# Refining a nanobody against a YCII-related protein

A bulky loop phenylalanine stands out in a site rich in small residues, between the face of a helix and a glycine-lined strand. The site belongs to our target, a YCII-related domain-containing protein from Pseudomonadota, and the binder is a nanobody of 121 residues.

Target sequence: MHSSNWREVMRYFSTFVPDQKTNPLHKPTGAEQEAMGKFVAESIARGEFISGGGFLPLNHGCIVRRTNGKAQVIDGPYVESKELVGGFAMLEYPTREAAIEGAKRFLEVAGDGECVTYAIMSEEECNDAQAAAA

Starting nanobody: QVQLVESGGGLVQAGGSLRLSCAASGRTISTDVMGWFRQAPGKEREFVAVVDGDGSYTDYAHSVKGRFTISRDNAKNTVYLQMNSLKPEDTAVYYCAVAVPLPGGSAELYWGQGTQVTVSS

Here is the predicted structure of the unmutated complex.
């Protein structure tokens, strides 16, 4: 059981995929760049933003699946549009609820799309999972 | 590929002032988000100050508000941290950072090597 220590933070990994129909990838305007820059600056000031980056479309990457001991490369197309570009961030929030609110704020700036946010296991949680499997 | 080099650190008496500089190369930073962080021995790296691309938004850690000022000089591709009324608890390695916003959201973060600031009582 966690203590009542409100200074504890959780790490998250979040991905963003813009909605192809209502928010297709485009060269950002100066105003859009300024808005995202201000959002990132605010996230840094709140201690929420650790790192981030962009993804190229999946046809620059790969899917490899291993089934019954045999590996297969899964060829595309993986999505109907090759113009889809996503991003990711490593984030810190004190609670899942704070992470949800952070994603809502991000989407107000980035536009329509989907953020999938994963809570990252701590070292202690990883050690506990390994011990339990033993 | 952006590279950041901090300078201006050193030893100073409590109540004194220092100005840190962060020179960027490999990229014009005039539109990027710039920040300063610090790390004291045995502590986690902590936020100090940030300025957005056009300079319209700045913010500071509570512990340094009113004493520190972040600024930028586009002609020199450089960001500064003016530190006044220094206290022993300001002793740390100070790191410059740039956050480069990306199309489609998120940002890429780059760090300098750091410069030591030591404030004696």
């Amino acid at each position: 059981m966690h203590s009542s220590n409100w200074r504890e933070v959780m790490r998250y990994f979040s991905t963003f995929v813009p909605d192809q129909k209502t928010n297709p990838l485009h060269k950002p305007t100066g105003a859009e760049q300024e808005a995202m820059g201000k959002f990132v600056a605010e996230s840094i000031a709140r201690g929420e933003f650790i790192s981030g980056g962009g993804f190229l479309p999946l046809n620059h990457g790969c899917i490899v699946r291993r089934t019954n001991g045999k590996a297969q490369v899964i060829d595309g197309p993986y999505v109907e549009s090759k113009e889809l570009v996503g991003g990711f961030a490593m984030l810190e929030y004190p609670t899942r609820e704070a992470a949800i609110e952070g994603a809502k704020r991000f989407l107000e700036v980035a536009g329509d799309g989907e953020c999938v946010t994963y809570a990252i296991m701590s070292e202690e949680e990883c050690n506990d999972a390994q011990a339990a499997a033993a | 590929q952006v590279q950041l080099v901090e300078s201006g650190g050193g030893l100073v008496q409590a109540g004194g002032s220092l100005r840190l500089s962060c020179a960027a190369s490999g990229r014009t930073i005039s539109t990027d988000v710039m920040g300063w962080f610090r790390q004291a021995p045995g502590k986690e790296r902590e936020f100090v100050a940030v300025v957005d691309g056009d300079g319209s938004y700045t913010d500071y850690a509570h512990s340094v508000k009113g004493r520190f000022t972040i600024s930028r000089d586009n002609a020199k591709n450089t960001v500064y941290l003016q530190m006044n009324s220094l206290k022993p608890e300001d002793t740390a390695v100070y790191y410059c950072a740039v956050a480069v916003p990306l199309p489609g959201g998120s940002a890429e973060l780059y760090w300098g090597q750091g410069t030591q600031v030591t404030v004696s009582s």

Every structure and binding effect described here is computed, not measured. Numbering runs sequentially along each chain and follows no antibody scheme.

At the start, the nanobody's CDR1 and CDR2 loops and nearby framework cover the target helix from Gly37 to Ala45, while CDR3 reaches target Phe49 and the strands around Gly53 and Gly87. Each candidate carries replacements in the nanobody and is built from, and compared with, the current lead, meaning the best design so far.

## 1. Asp59Leu/Leu102Ser

Asp59 in CDR2 rests against target Ala45, and Leu102 in CDR3 covers target Gly53. The binder with both replacements is predicted to be a far weaker hit than the current lead, so neither is kept.

Leu59 adds contact with target Glu42 and Ser102 hydrogen-bonds to the backbone of target Gly54, but binder Ala107 loses target Val40. The new contacts may not repay the loss of nonpolar cover under CDR3.

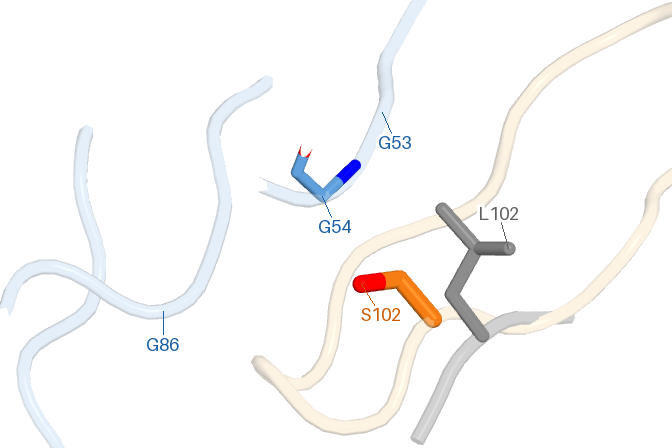
Leu102Ser, old side chain gray and new orange, with target Gly53, Gly54 and Gly86 in blue. The close-ups each come from a single predicted structure, whose polar contacts are dashed; only those that persist from model to model count as bonds in the text.

## 2. Val33Gln/Gly104Val

Val33 in CDR1 sits on target Gly37 and Ala41, while Gly104 in CDR3 grazes target Phe16 and Leu25. The predicted effect of this pair is to reduce binding sharply.

No reliable binding arrangement emerges. Glutamine may be too long and polar for that close approach to the helix, although either replacement could be responsible.

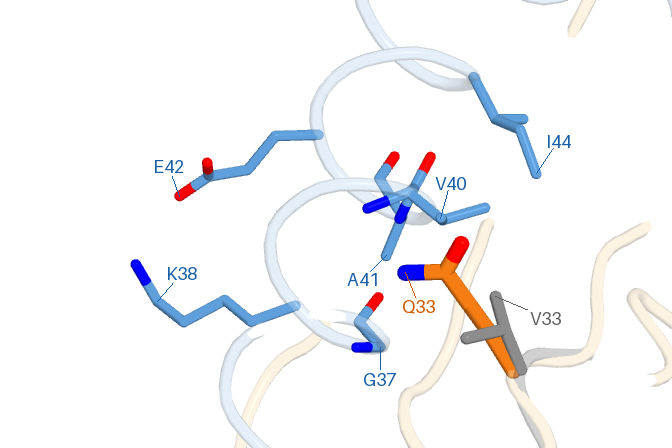
Val33Gln overlaid on the earlier pose, with target Gly37, Val40 and Ala41.

## 3. Pro101Ile/Ala107Met

In CDR3, Pro101 has no lasting target contact, whereas Ala107 touches target Val40 and forms backbone hydrogen bonds with Gly52 and Gly53. The computed bottom line is binding essentially unaffected, and the lead stays.

Ile101 reaches target Met36 and Met107 adds target Phe49, but hydrogen bonds to the target backbone at Gly52 and Phe88 disappear. Gains and losses plausibly cancel.

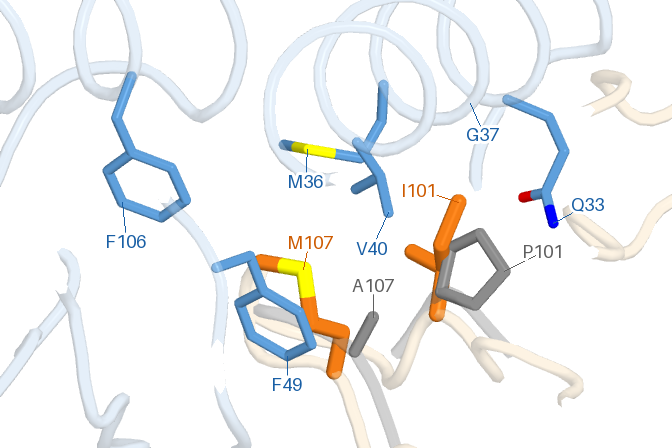
Pro101Ile/Ala107Met with target Met36, Val40 and Phe49.

## 4. Asp54Asn/Leu109Glu

Asp54 in CDR2 lies near target Glu34, another negative charge, and Leu109 in CDR3 leans on target Phe49. The modelled interaction suffers badly.

The nanobody finds no convincing placement. Since neutralizing Asp54 should ease repulsion, suspicion falls on the glutamate, which would put a charge against an aromatic ring.

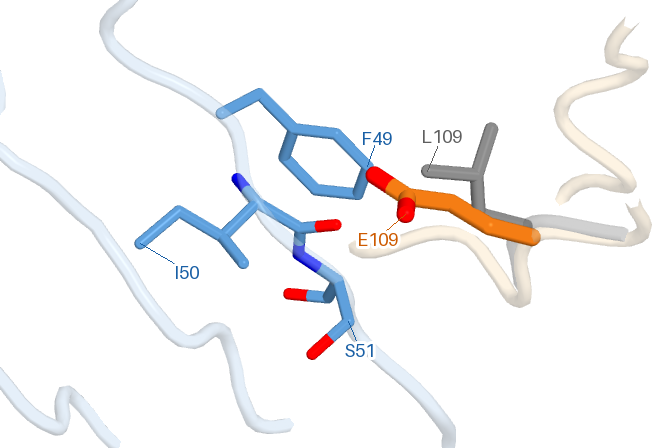
Leu109Glu overlaid on the earlier pose, with target Phe49, Ile50 and Ser51.

## 5. Val50Pro/Leu109Phe

Val50 in CDR2 contacts target Ala41, and Leu109 contacts target Phe49. In this candidate, the bond with the target is predicted to be far weaker than in the current lead.

The complex is too uncertain to interpret. Proline could disturb the nanobody strand that carries it, or phenylalanine could crowd target Phe49.

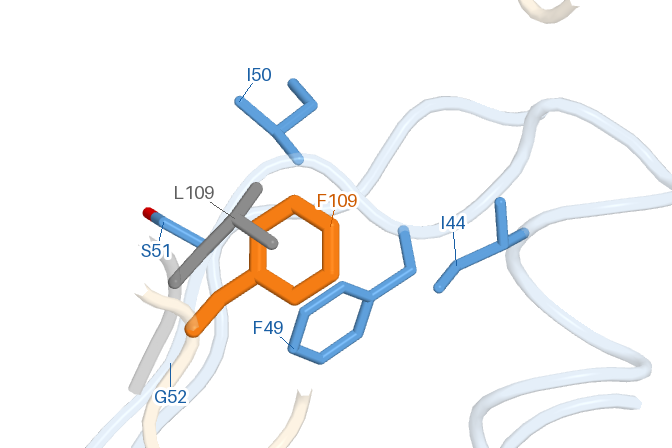
Leu109Phe with target Ile44, Phe49 and Ile50.

## 6. Val50Leu

Here only Val50, the neighbor of target Ala41, changes. Taken on its own, Val50Leu appears to disfavor predicted binding strongly.

No dependable pose results. Leucine is also nonpolar and just one carbon larger, which suggests that shape matters closely against this helix.

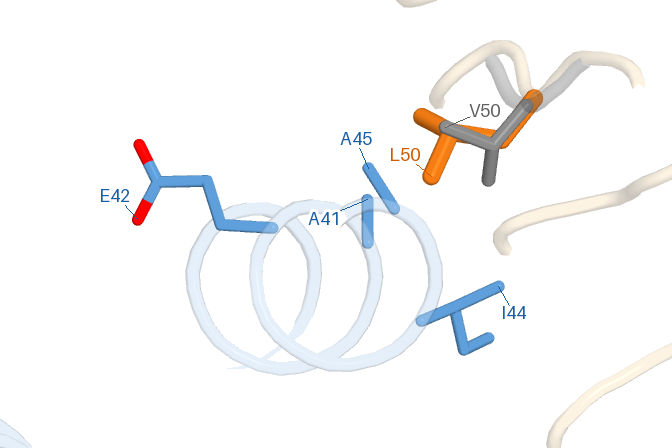
Val50Leu overlaid on the earlier pose, with target Ala41, Ile44 and Ala45.

## 7. Asp54Ser

This replacement removes the negative charge of Asp54 from beside target Glu34. The binder with Asp54Ser is predicted to be a stronger hit, and it becomes the current lead.

Ser54 hydrogen-bonds to that glutamate. The likely benefit is that a repelling carboxylate gives way to a small, neutral hydrogen-bond donor.

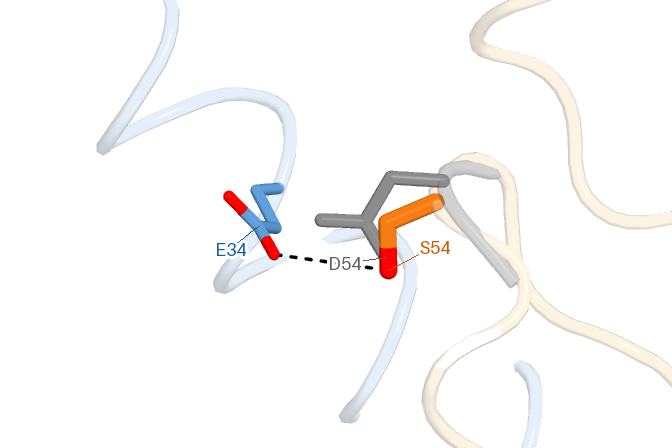
Asp54Ser with target Glu34.

## 8. Leu102Gly/Leu109Ile

These CDR3 leucines cover target Gly53 and Phe49, respectively. Replacing both is expected to reduce binding greatly, so the lead stays.

Ile109 still meets target Phe49, but Gly102 makes no stable contact, and binder Ser106 loses its hydrogen bond to the backbone of target Phe88. Together with candidate 1, this points to a need for Leu102, though neither candidate isolates it.

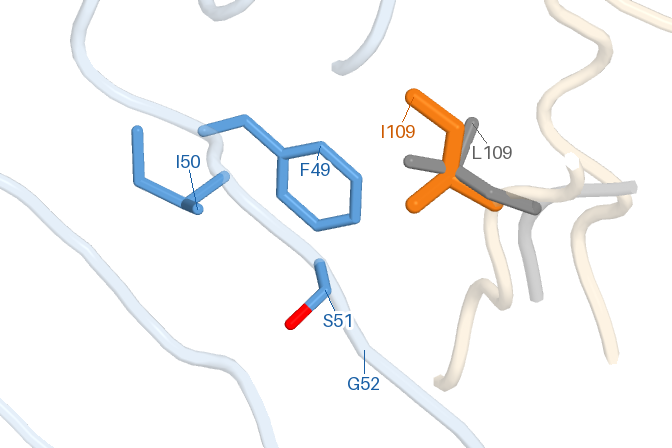
Leu109Ile with target Phe49, Ile50, Ser51 and Gly52.

## 9. Val33His/Gly104Lys

Val33 lies against target Gly37 and Ala41, while Gly104 skims target Phe16, Pro18, Leu25, Gly86 and Gly87. The bottom line is much poorer predicted binding.

The model settles on no trustworthy complex. As in candidate 2, a larger polar residue at binder position 33 may not fit, and lysine also brings charge toward a nonpolar patch.

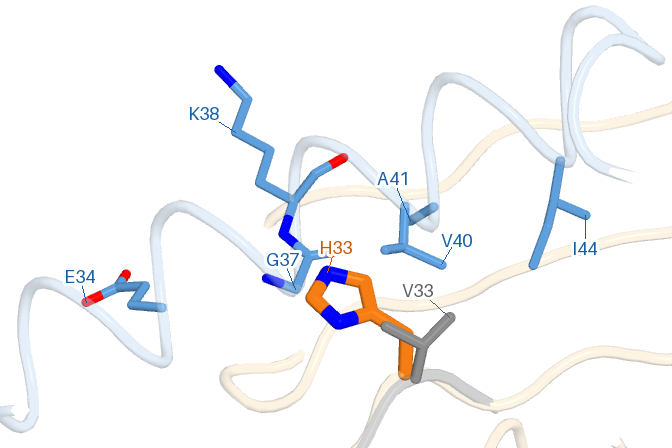
Val33His overlaid on the earlier pose, with target Gly37, Lys38 and Ala41.

## 10. Tyr57Asn/Pro101Asn

Tyr57 in CDR2 spans target Lys38, Ala41 and Glu42, while Pro101 only brushes target Met36 and Gly37. The computed interaction suffers heavily.

Asn57 retains only target Lys38, and Asn101 stays peripheral. Losing the broad aromatic cover over the helix is the likelier cause.

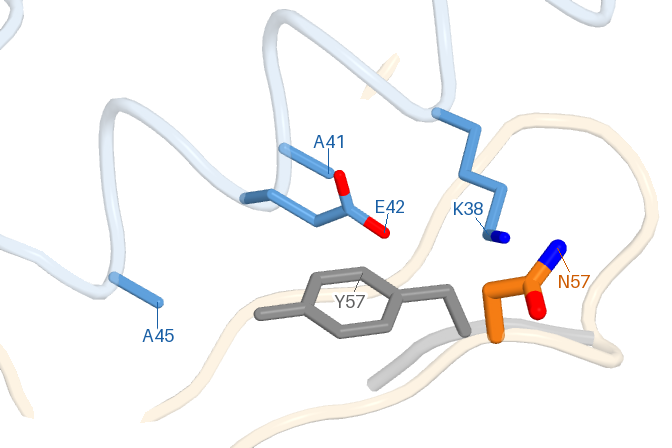
Tyr57Asn with target Lys38, Ala41, Glu42 and Ala45.

## 11. Pro101Asn/Gly104Thr

Both original residues make only glancing contact, Pro101 with the target helix and Gly104 with the patch around target Phe16. The modelled bond with the target is about as strong as in the current lead, which is retained.

Thr104 meets target Val85 and Gly86 and hydrogen-bonds to the latter's backbone, without evident payoff. Asn101 seems tolerated, which strengthens the case against Tyr57Asn in candidate 10.

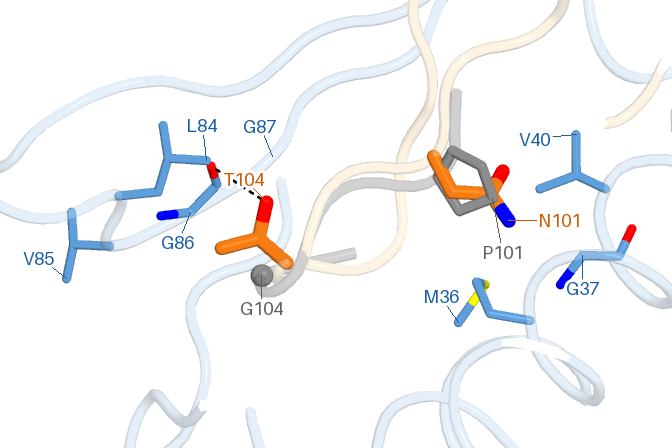
Pro101Asn/Gly104Thr with target Met36, Gly37, Val85 and Gly86.

## 12. Asp52Tyr/Ala99Trp

Asp52 in CDR2 lightly touches target Gly37, Lys38 and Ala41, as Ala99 in CDR3 does target Val40 and Ile44. Taken together, the replacements appear to disfavor computed binding severely.

No credible pose is found. Light contact need not mean spare room, and either large ring could push the helix away.

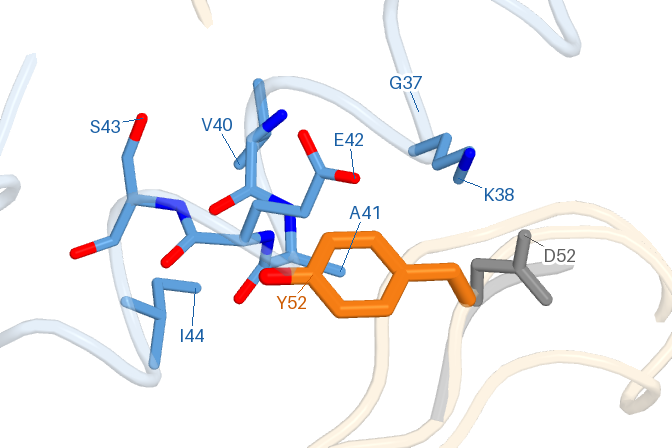
Asp52Tyr overlaid on the earlier pose, with target Gly37, Lys38 and Ala41.

## 13. Gly104Tyr/Gly105Leu

Gly104 skims the patch around target Phe16, and its neighbor Gly105 grazes target Phe16, Met36 and Phe106. This binder is predicted to be a comparable hit to the current lead and is not carried forward.

Tyr104 lies against target Phe16, Pro18, Leu25 and His26, hydrogen-bonding to the His26 backbone, while Leu105 covers target Gly86 and Gly87. A ring apparently fits here, but the contacts do not explain the lack of gain.

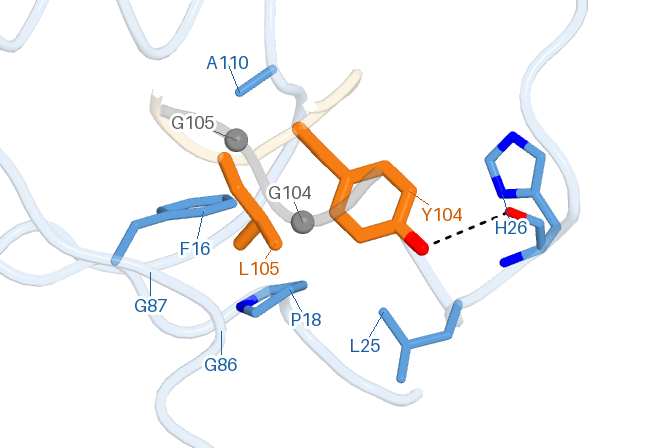
Gly104Tyr/Gly105Leu with target Phe16, Pro18, Leu25, His26 and Gly86.

## 14. Pro103Ser/Ala107Leu

Pro103 in CDR3 rests on target Pro28, and Ala107 touches target Val40 while pairing with the backbone of Gly53. The expected effect is a steep reduction in binding.

The nanobody's placement becomes uncertain. Branched leucine may fit less easily than the flexible methionine of candidate 3, or losing the proline may loosen the loop.

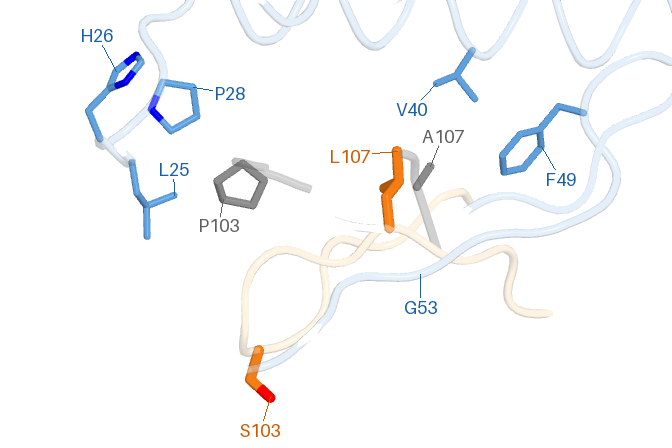
Pro103Ser/Ala107Leu overlaid on the earlier pose, with target Pro28, Val40, Phe49 and Gly53.

## 15. Gly104Trp/Ser106Ile

Gly104 offers no side chain to the patch around target Phe16, and Ser106 hydrogen-bonds to the backbone of target Phe88. The predicted interaction benefits, and both replacements join the current lead.

Trp104 spreads over target Phe16, Pro18, Leu25, Leu84 and Gly86 and hydrogen-bonds to the backbone and side chain of Asn23. Ile106 trades its predecessor's hydrogen bond for contact with target Gly53, Gly87 and Phe106, while binder Ala107 loses its backbone bond to target Gly53. Burying more nonpolar surface probably outweighs these losses, though the credit cannot be divided between the replacements.

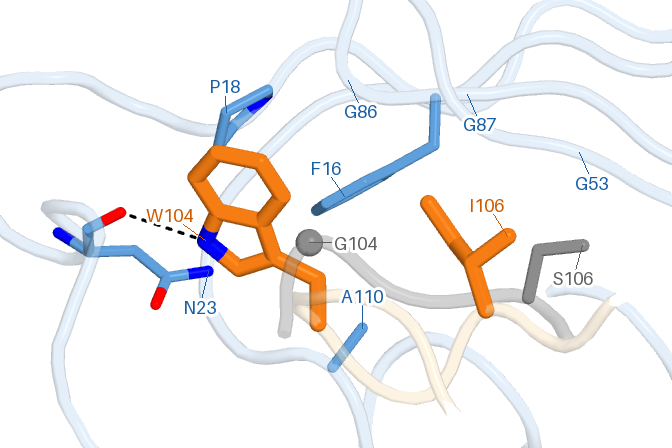
Gly104Trp/Ser106Ile with target Phe16, Pro18, Asn23, Gly53 and Gly87.

## 16. Thr31Arg/Ala99Leu

Thr31 in CDR1 makes no consistent contact, and Ala99 just reaches target Val40. The computed bond with the target is weaker than in the current lead, so both replacements are dropped.

Arg31 remains unengaged. Leu99 presses on target Val40 and Phe49, but binder Ala107 loses that same valine, suggesting that the added bulk displaces an existing contact.

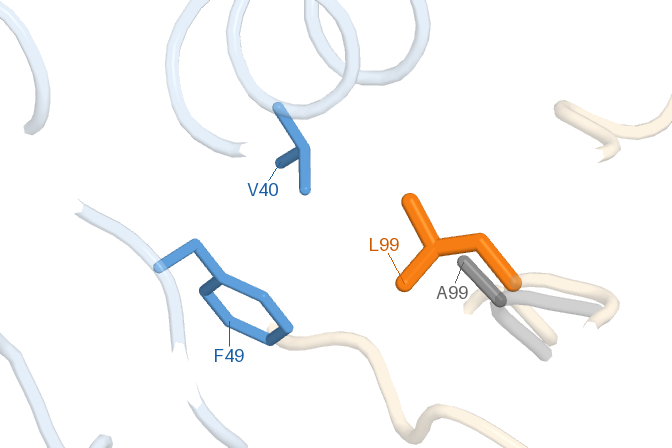
Ala99Leu with target Val40 and Phe49.

## 17. Pro103Ser/Ala107Pro

In the current lead, Pro103 contacts target Leu25 and Ala107 contacts target Val40. Taken as a pair, these replacements appear to favor predicted binding, and both are kept.

Pro107 holds target Val40, adds Phe49 and restores the backbone hydrogen bond with Gly53. Ser103 eases away from target Leu25, Trp104 gains target Pro24, and Ile106 shifts from target Gly53 to Phe16. Proline may fix the loop in a suitable shape. Ser103 also appears in candidate 14, which hints that position 107 makes the difference, but the lead has changed in between.

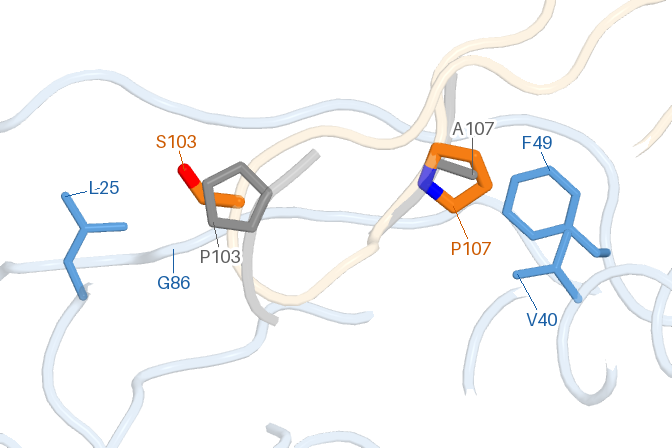
Pro103Ser/Ala107Pro with target Leu25, Val40, Phe49 and Gly86.

## The resulting design

Candidate 17 is the best overall and carries Asp54Ser/Pro103Ser/Gly104Trp/Ser106Ile/Ala107Pro. It is predicted to bind far better than the starting nanobody, with a confidently modelled interface.

Final nanobody: QVQLVESGGGLVQAGGSLRLSCAASGRTISTDVMGWFRQAPGKEREFVAVVDGSGSYTDYAHSVKGRFTISRDNAKNTVYLQMNSLKPEDTAVYYCAVAVPLSWGIPELYWGQGTQVTVSS

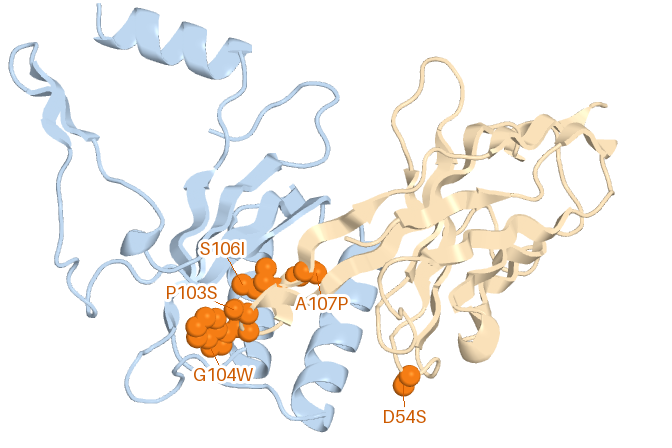
The final complex, target pale blue and binder pale orange, with side chains that differ from the start as orange spheres.

## What this target wants from a binder

Against the target helix, the predictions favor keeping the original close fit: compact valines at binder positions 33 and 50, aromatic cover from Tyr57, and supporting contacts from Phe47 and Asp59. Near target Glu34 they prefer neutral serine to aspartate at binder position 54, although its hydrogen bond is not among the final design's main contacts.

In CDR3, they favor nonpolar side chains over the target's glycines and hydrophobic residues. Leu102 covers target Gly53, Trp104 fills the patch around target Phe16 while bonding to Asn23, and Ile106 reaches target Phe106. Pro107 and Leu109 share target Phe49, with the proline also pairing with the target backbone. These preferences rest on paired replacements, so they are best treated as combinations.

The predictions argue against enlarging binder position 50 and, less directly, against bulk at 33, 52 and 99, small residues at 57 and 102, leucine at 107 and negative charge at 109. They favor added bulk only where it has room and leaves the fit along the helix undisturbed.